Mutating a minibinder against a Vogesella CZB domain-containing protein

A helical phenylalanine, with several other aromatic side chains for company, marked the site on the target, a CZB domain-containing protein from Vogesella. Every structure and binding effect described here was computed, not measured.

Target sequence: MAKAITAGTNASFMEVVKLDHVVYKMEIYKAFIGYHTLDAGQLSNHTHCRLGKWYYEGRGHQQCRDQTSYGQLEAPHARVHESGKAALQAFYAADYSAASQALATMEQSSEEVMGLLDRLVHLSH

Starting 63-residue minibinder: MKAEVILYLLGLKKVQQEKDLSSSERKEAQNLIQFAKEVMIFDPDKEDEFIKKAEEFLKRNSQ

In silico complex, binder last:
């Protein structure tokens, strides 16, 4: 009973973090289609989002840092945020090749993050 | 996720920027860009239709 409840709580947090990054990407896509104007400075960096706070300052840092998946998370997580900013900046500069490359990098890195988060939930059981 | 639609939209904008398109080709590209916006906002069910049309246009105008 307690183990199942703890597993459900971790899974809920990870789903919220995944949703945060879906929303992050959608705001960039809305800018690309002209639905709104988005300043690159309005985009969070990877240390200030909910996942970043968990990783550097929260329970992730305190409880998970010996796990392989935890150690693997930092680089692709930072790359999502960096490439998202780069894609937006390139788009506003009318550099559509650079925007495409940055967007592809953002999506590949996002998939890597999502997979690592799923593994962290699994291992916490 | 809508990433594939956005990648085709960026490809269309690149072709408009880099290629010497006829008047009808420029209008077709503009219509496809508008279609991408409609798929993203209003008609996600039309994603595959957009991608097929955009890919066909890009094949004709990238070779």
């Amino acid at each position: 009973m307690a183990k199942a409840i703890t597993a459900g709580t971790n899974a809920s947090f990870m789903e919220v973090v995944k949703l945060d990054h879906v929303v992050y990407k959608m705001e960039i896509y809305k800018a690309f289609i002209g639905y709104h104007t988005l300043d690159a400075g309005q985009l969070s960096n990877h240390t200030h989002c909910r996942l970043g706070k968990w990783y550097y300052e929260g329970r992730g840092h305190q409880q998970c840092r010996d796990q392989t998946s935890y150690g693997q998370l930092e680089a692709p997580h930072a790359r999502v945020h960096e490439s998202g900013k780069a894609a937006l900046q390139a788009f506003y500069a009318a550099d559509y090749s650079a925007a495409s490359q940055a967007l592809a990098t953002m999506e590949q890195s996002s998939e890597e993050v999502m997979g690592l988060l799923d593994r962290l939930v699994h291992l916490s059981h | 996720m809508k990433a594939e639609v956005i990648l085709y939209l960026l490809g269309l904008k690149k072709v408009q920027q880099e290629k010497d398109l006829s008047s009808s080709e420029r209008k077709e590209a503009q219509n496809l860009i508008q279609f991408a916006k409609e798929v993203m906002i209003f008609d996600p069910d039309k994603e595959d239709e957009f991608i097929k049309k955009a890919e066909e246009f890009l094949k004709r105008n990238s070779q």

That phenylalanine was target Phe32. The binder's first helix lay across it and the target's Phe91 to Glu107 stretch, while its second helix met target Ile33 and Tyr35. All mutations were made in the binder, each time on the working design, meaning the best one so far.

1. Met1→Glu and Lys14→Arg changed a residue that grazed target Glu107 and one that hydrogen-bonded to target Ser97. Predicted engagement was comparable to the start, which remained the working design. Glu1 made no lasting contact and Arg14 only brushed target Tyr96 and Ser97, suggesting that the hydrogen bond was dispensable.

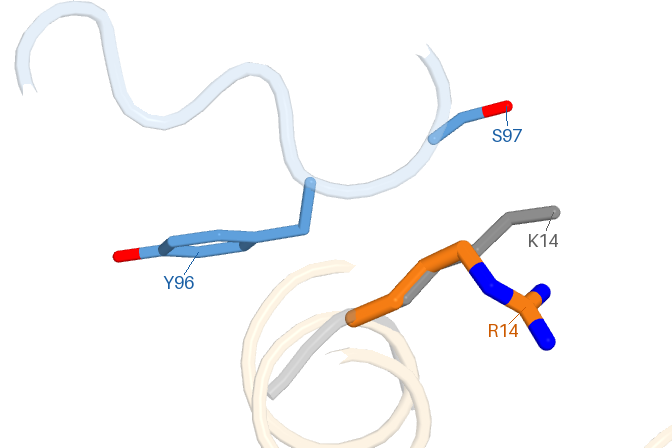
Lys14→Arg near target Tyr96 and Ser97, with the old side chain gray, the new one orange and target residues blue. These views use one predicted model apiece and draw its polar contacts as dashes; the discussion ignores those that don't recur across predictions.

2. Ala3→Asn came with Leu10→Glu. Ala3 had rested on target Glu107, and Leu10 on target Phe32, Phe91, Ala99 and Ser100. The pair badly hurt predicted binding, and no reliable pose emerged. Burying a carboxylate among phenylalanines was the likely problem, though neither mutation was tested alone.

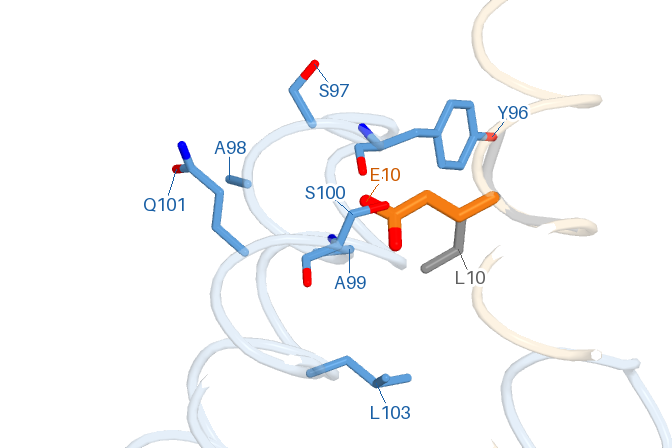
Leu10→Glu laid onto the earlier pose, near target Tyr96, Ala99, Ser100 and Leu103.

3. Leu10→Ala alone shortened the first-helix side chain in that Phe32/Phe91 pocket of the target. This was predicted to be a much weaker binder. Ala10 touched target Phe32, Ile33 and Phe91 in a shifted pose, while binder Ala3 and Lys13 lost their packing. Leucine's bulk apparently held the helix in register.

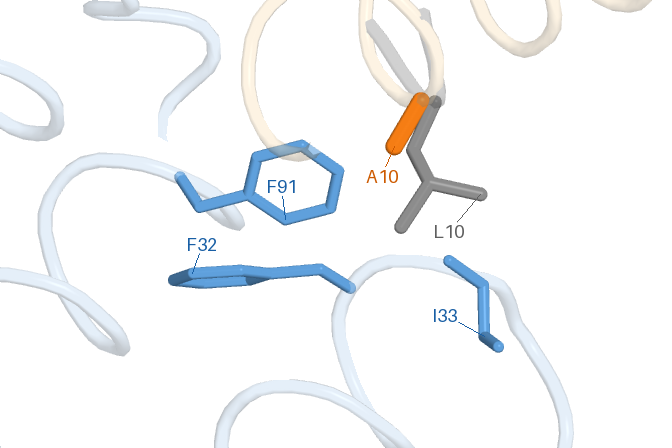
Leu10→Ala with target Phe32, Ile33 and Phe91, the old binder laid onto the new pose.

4. Leu7→Ala and Gln17→Asp both lay on the first helix. Leu7 had covered target Ser100 and Leu103, and Gln17 had leaned on target Tyr96 while hydrogen-bonding to the Ala94 backbone. In modelled binding, this was a step backward. Ala7 only grazed target Leu103, and Asp17 hardly reached Ala94 or Tyr96, so either shortening could have been responsible.

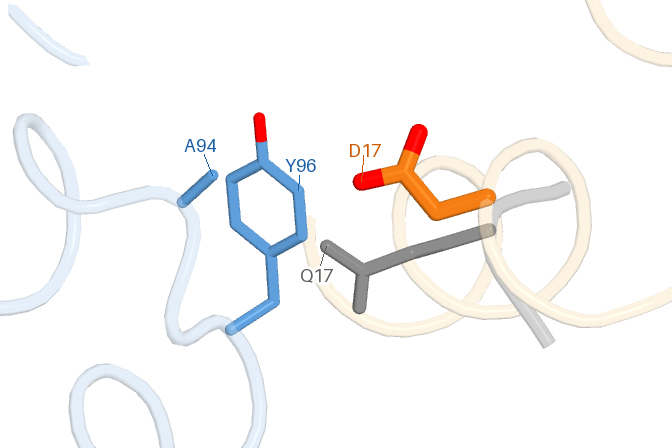
Gln17→Asp beside target Ala94 and Tyr96.

5. Leu7→Ala, Leu9→Ile, Leu10→Asn and Lys14→Ala came together. The old residues had, respectively, covered target Ser100 and Leu103, skimmed Phe32 and Ile33, filled the pocket, and bonded to Ser97. The prediction was sharply reduced binding, with no dependable placement. Stripping nonpolar surface from positions 7 and 10 was a plausible cause.

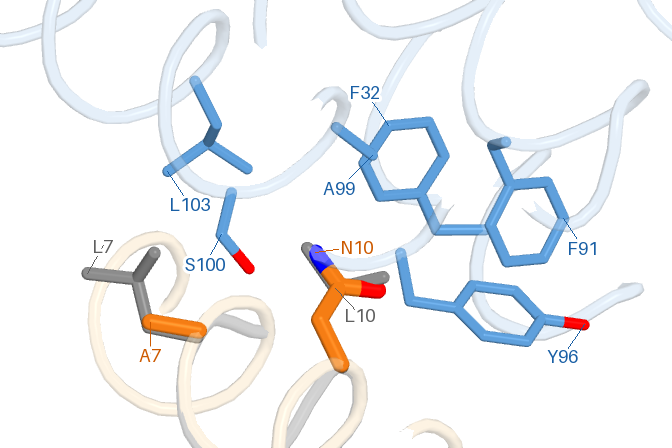
Leu10→Asn and Leu7→Ala laid onto the earlier pose, near target Phe32, Phe91, Ser100 and Leu103.

6. Leu10→Tyr replaced the leucine against target Phe32 and Phe91 with a phenol ring. Computed engagement fell far below the working design's, and the pose became uncertain. The pocket probably could not accommodate the length or polarity of a ring tipped with a hydroxyl.

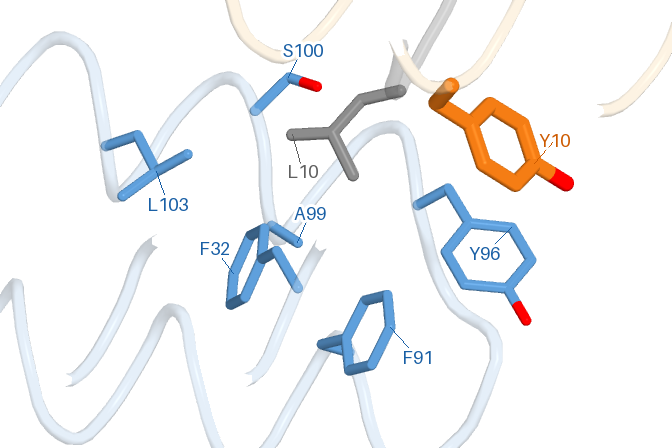
Leu10→Tyr among target Phe32, Phe91, Tyr96, Ala99, Ser100 and Leu103.

7. Met40→Tyr changed a second-helix residue resting on target Ile33. It left predicted binding about the same and was not kept. Tyr40 reached target Tyr29 as well as Ile33, but the extra contact brought no evident benefit.

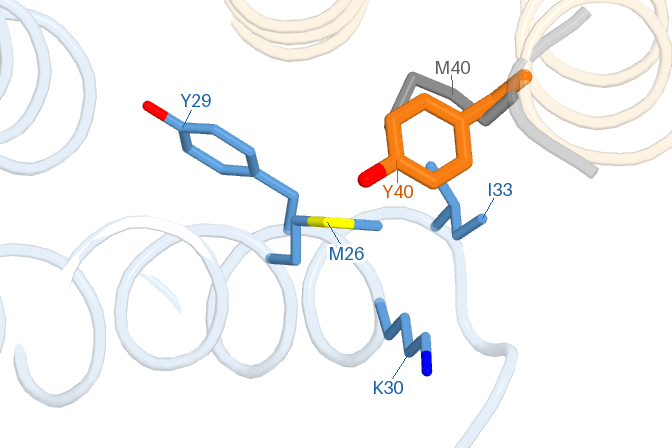
Met40→Tyr with target Met26, Tyr29, Lys30 and Ile33.

8. Ile6→Val, Gln17→Glu, Lys37→Glu and Ile41→Leu spanned both contacting helices. On the target, Ile6 had touched Tyr29, Phe32 and Leu103; Gln17, Ala94 and Tyr96; Lys37, Ile33; and Ile41, Ile33 and Tyr35. The variant was modelled as by far the weaker binder and could not be placed reliably. Lost bulk at position 6 or the new negative charges may have contributed.

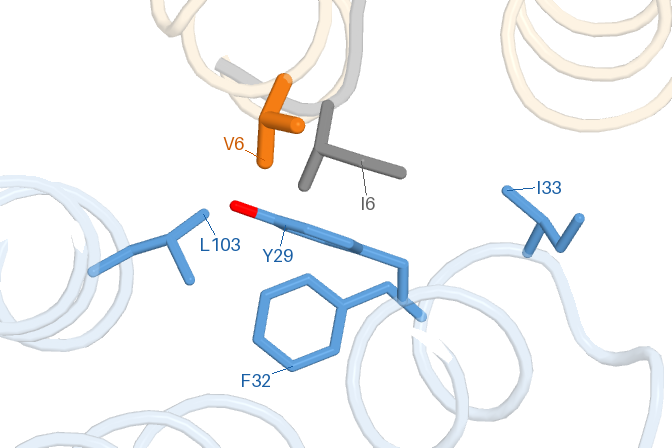
Ile6→Val with target Tyr29, Phe32, Ile33 and Leu103.

9. Ile6→Met put an unbranched chain where isoleucine had met target Tyr29, Phe32 and Leu103. For predicted binding it was an improvement, and it became the working design. Met6 kept both aromatic contacts and touched target Ile33 instead of Leu103. Its length and flexibility probably let it fit around the rings better.

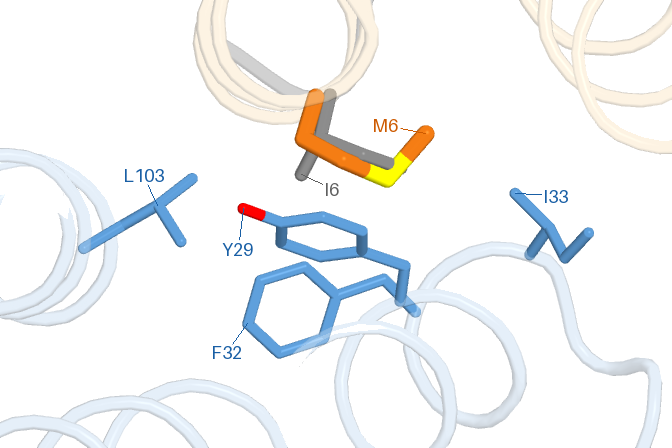
Ile6→Met with target Tyr29, Phe32, Ile33 and Leu103.

10. Met40→Phe and Ile41→Leu altered the second helix, where Met40 now touched target Tyr29 and Ile33, and Ile41 touched target Ile33 and Tyr35. The prediction was enhanced binding, and both were carried forward. Phe40 added target Met26 and Lys30, while Leu41 kept the same partners. The ring's broader coverage was an attractive explanation, but the gain belonged to the pair.

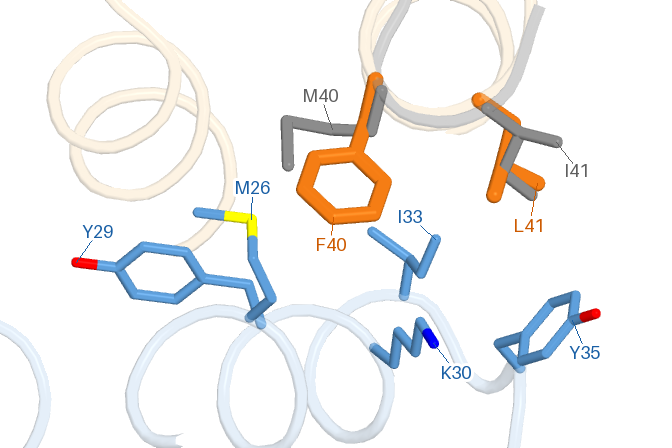
Met40→Phe and Ile41→Leu with target Met26, Tyr29, Lys30, Ile33 and Tyr35.

11. Leu10→Phe and Lys37→Ala changed the pocket residue and a neighbor of target Ile33. Predicted engagement matched the working design's, and neither was kept. Phe10 added target Tyr96 and Leu103, Ala37 still touched Ile33, and binder Met6 and Leu9 gained packing. A plain ring seemed to fit, pointing to the hydroxyl as tyrosine's problem, although the surrounding sequence had changed.

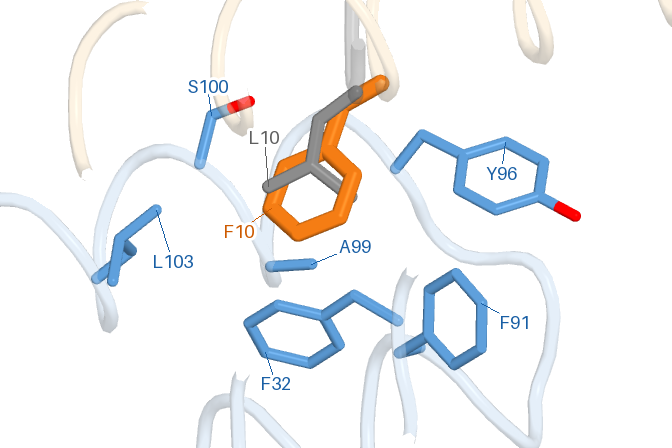
Leu10→Phe among target Phe32, Phe91, Tyr96, Ala99, Ser100 and Leu103.

12. Ala3→Tyr and Leu10→Ile replaced the residues on target Glu107 and in the pocket. They made no real difference to expected binding and were dropped. Tyr3 spread onto target Leu103 and Ala104, Ile10 traded target Ser100 for Tyr96, and binder Lys2 and Lys14 gained contacts. Touching more of the target was again not enough.

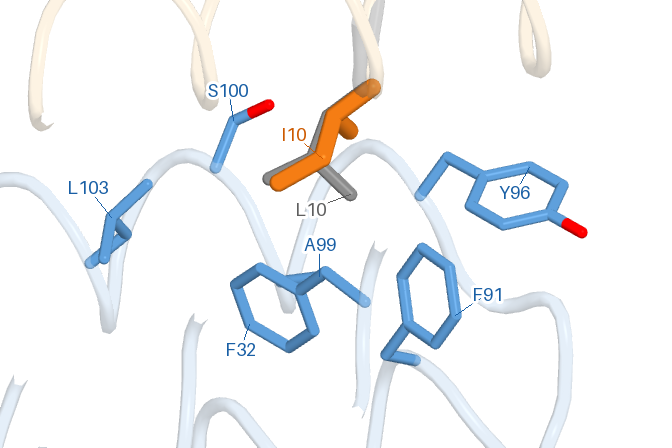
Leu10→Ile among target Phe32, Phe91, Tyr96, Ala99, Ser100 and Leu103.

13. Lys13→Phe, Gln17→Lys, Lys37→Trp and Phe40→Tyr were combined. Lys13 had lain against target Phe91 and Tyr96, Gln17 against Ala94 and Tyr96, Lys37 against Ile33, and Phe40 across the Met26 to Ile33 patch. This was predicted to be a far weaker binder, and it found no convincing pose. Crowding by the new rings was possible, but no mutation could be singled out.

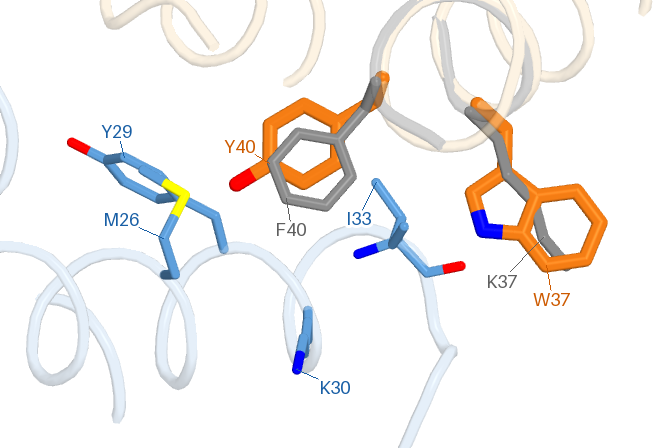
Phe40→Tyr and Lys37→Trp laid onto the earlier pose, with target Met26, Tyr29, Lys30 and Ile33.

14. Lys14→Arg and Gln17→Leu replaced the hydrogen-bond partners of target Ser97 and the Ala94 backbone. In computed binding this was neither a gain nor a loss, so the working design stood. Both new side chains settled on target Tyr96 without those bonds, which either mattered little or were offset by packing.

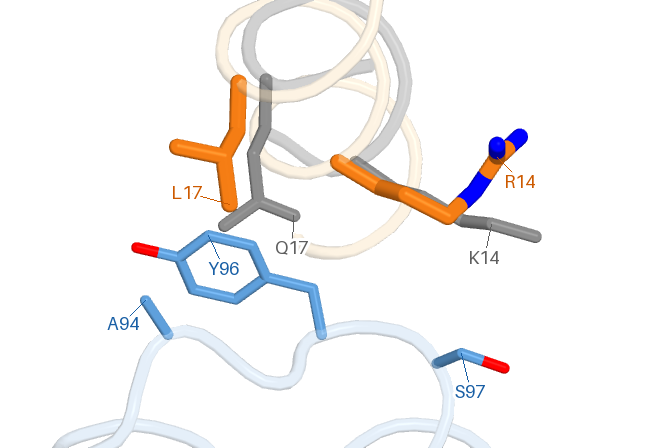
Gln17→Leu and Lys14→Arg with target Ala94, Tyr96 and Ser97.

15. Leu10→Ile, now alone, changed the branching against target Phe32, Phe91, Ala99 and Ser100. The prediction was essentially unchanged binding, and leucine stayed. Ile10 kept those partners and added target Tyr96, while binder Leu9 reached target Phe91 and binder Lys14 reached Tyr96. A nonpolar side chain of equal size apparently served as well.

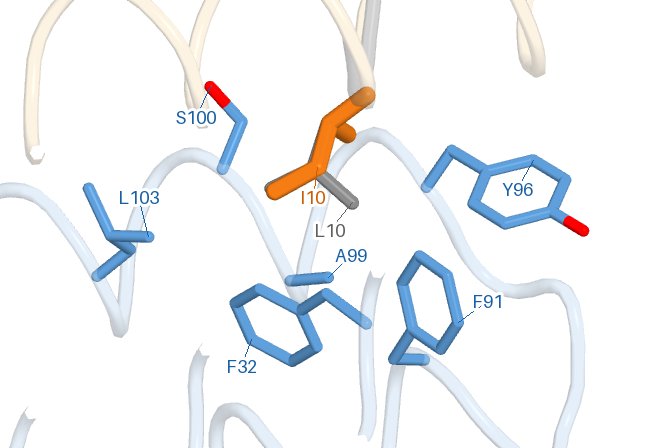
Leu10→Ile with target Phe32, Phe91, Tyr96, Ala99, Ser100 and Leu103.

16. Met1→Ser, Leu7→Gln, Gln17→Arg and Asn61→Val came together. Met1 and the third-helix Asn61 had no persistent target contact, Leu7 lay on target Ser100 and Leu103, and Gln17 met target Ala94 and Tyr96. Predicted engagement improved, and all four entered the working design. Gln7 retained leucine's packing and hydrogen-bonded to both the side chain and backbone of target Ser100. Arg17 kept glutamine's contacts and added packing against target Ala94, binder Leu9 settled onto target Phe32 and Ile33, and Ser1 and Val61 stayed off the interface. An amide plausibly suited the serine better than leucine had.

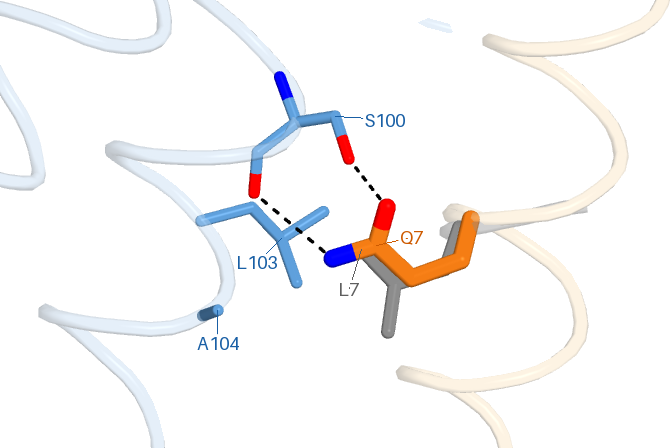
Leu7→Gln with target Ser100, Leu103 and Ala104.

17. Arg17→Gln reverted the residue lying against target Ala94 and Tyr96. Predicted binding hardly moved, and arginine was retained. Gln17 still made the backbone hydrogen bond and touched target Tyr96. The preceding gain thus seemed not to need arginine, leaving Gln7 as its likeliest, though unisolated, source.

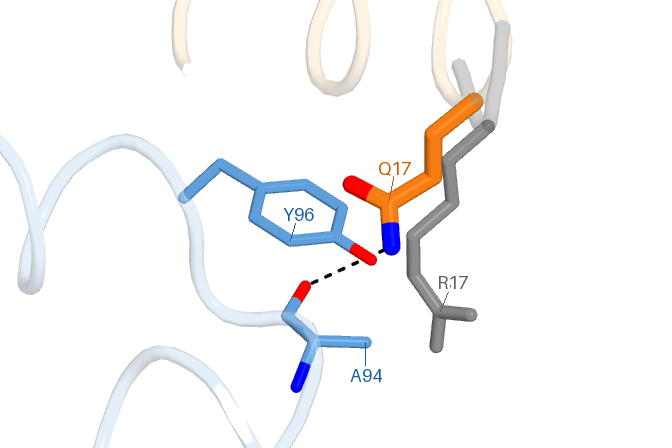
Arg17→Gln beside target Ala94 and Tyr96.

18. Met6→Lys changed the residue nestled against target Tyr29, Phe32 and Ile33. The result was modelled as a much weaker binder, with no trustworthy pose. Lysine is also long and flexible, so the cost probably came from burying its charge on a nonpolar patch.

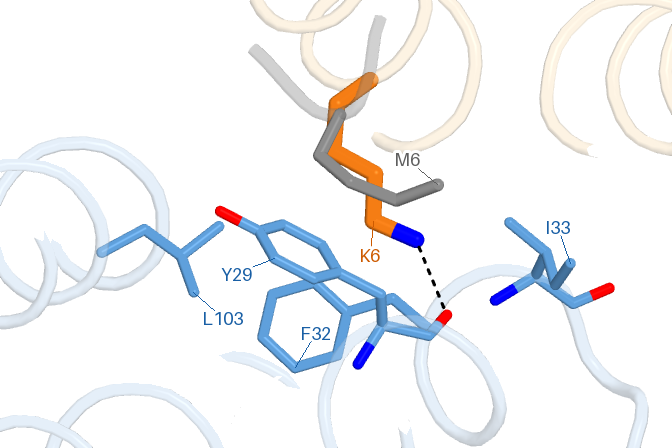
Met6→Lys with target Tyr29, Phe32, Ile33 and Leu103.

19. Ala3→Ser, Leu10→Trp, Lys13→Leu and Leu41→Ile altered, respectively, the contacts with target Glu107, the pocket, Phe91 and Tyr96, and Ile33 and Tyr35. For predicted binding this was a large step backward, and no clear binding mode remained. Tryptophan may have overfilled the pocket, but the other mutations could have shared the blame.

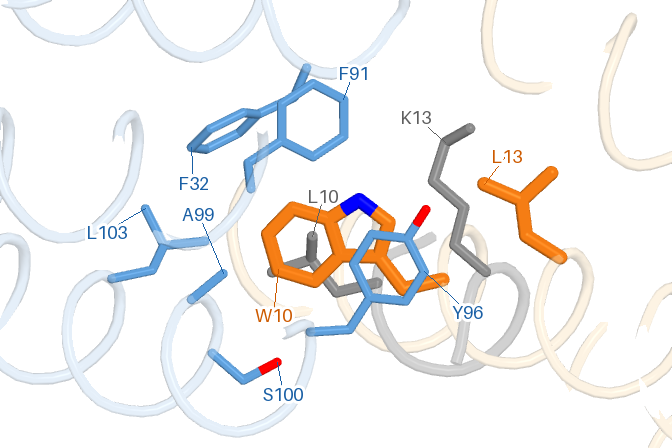
Leu10→Trp and Lys13→Leu with target Phe32, Phe91, Tyr96, Ala99, Ser100 and Leu103.

Design 16 was the best overall, with a confidently modelled interface and far better predicted binding than the start. It carried Met1→Ser, Ile6→Met, Leu7→Gln, Gln17→Arg, Met40→Phe, Ile41→Leu and Asn61→Val.

Final sequence: SKAEVMQYLLGLKKVQREKDLSSSERKEAQNLIQFAKEVFLFDPDKEDEFIKKAEEFLKRVSQ

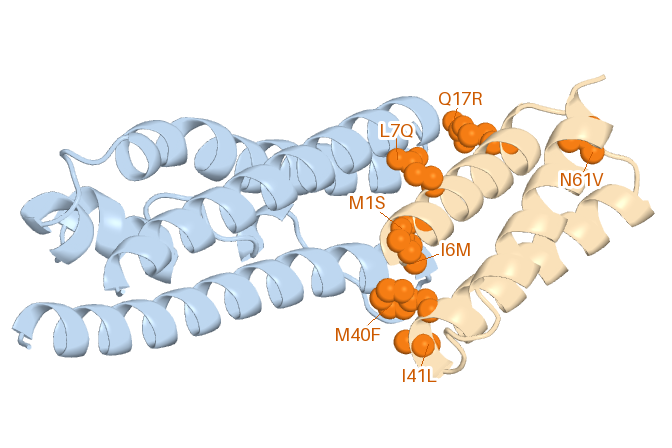
The final complex, with the target pale blue, the binder pale orange and side chains that differ from the start as orange spheres.

For this target, the predictions favored nonpolar anchors at binder positions 6 and 10: methionine against target Tyr29, Phe32 and Ile33, and leucine against target Phe32 and Phe91, where isoleucine and, in a paired change, phenylalanine were tolerated. They also favored binder Phe40 with Leu41 over the target's Met26 to Tyr35 stretch, and probably glutamine at position 7 to hydrogen-bond with target Ser100. Binder positions 14 and 17 were more forgiving, with lysine or arginine accepted at the first and glutamine, arginine or leucine at the second. The predictions argued against lysine at position 6, alanine or tyrosine at 10, and shortening 7 and 17 together. On the less certain evidence of combined mutations, they also disfavored glutamate, asparagine and tryptophan at position 10.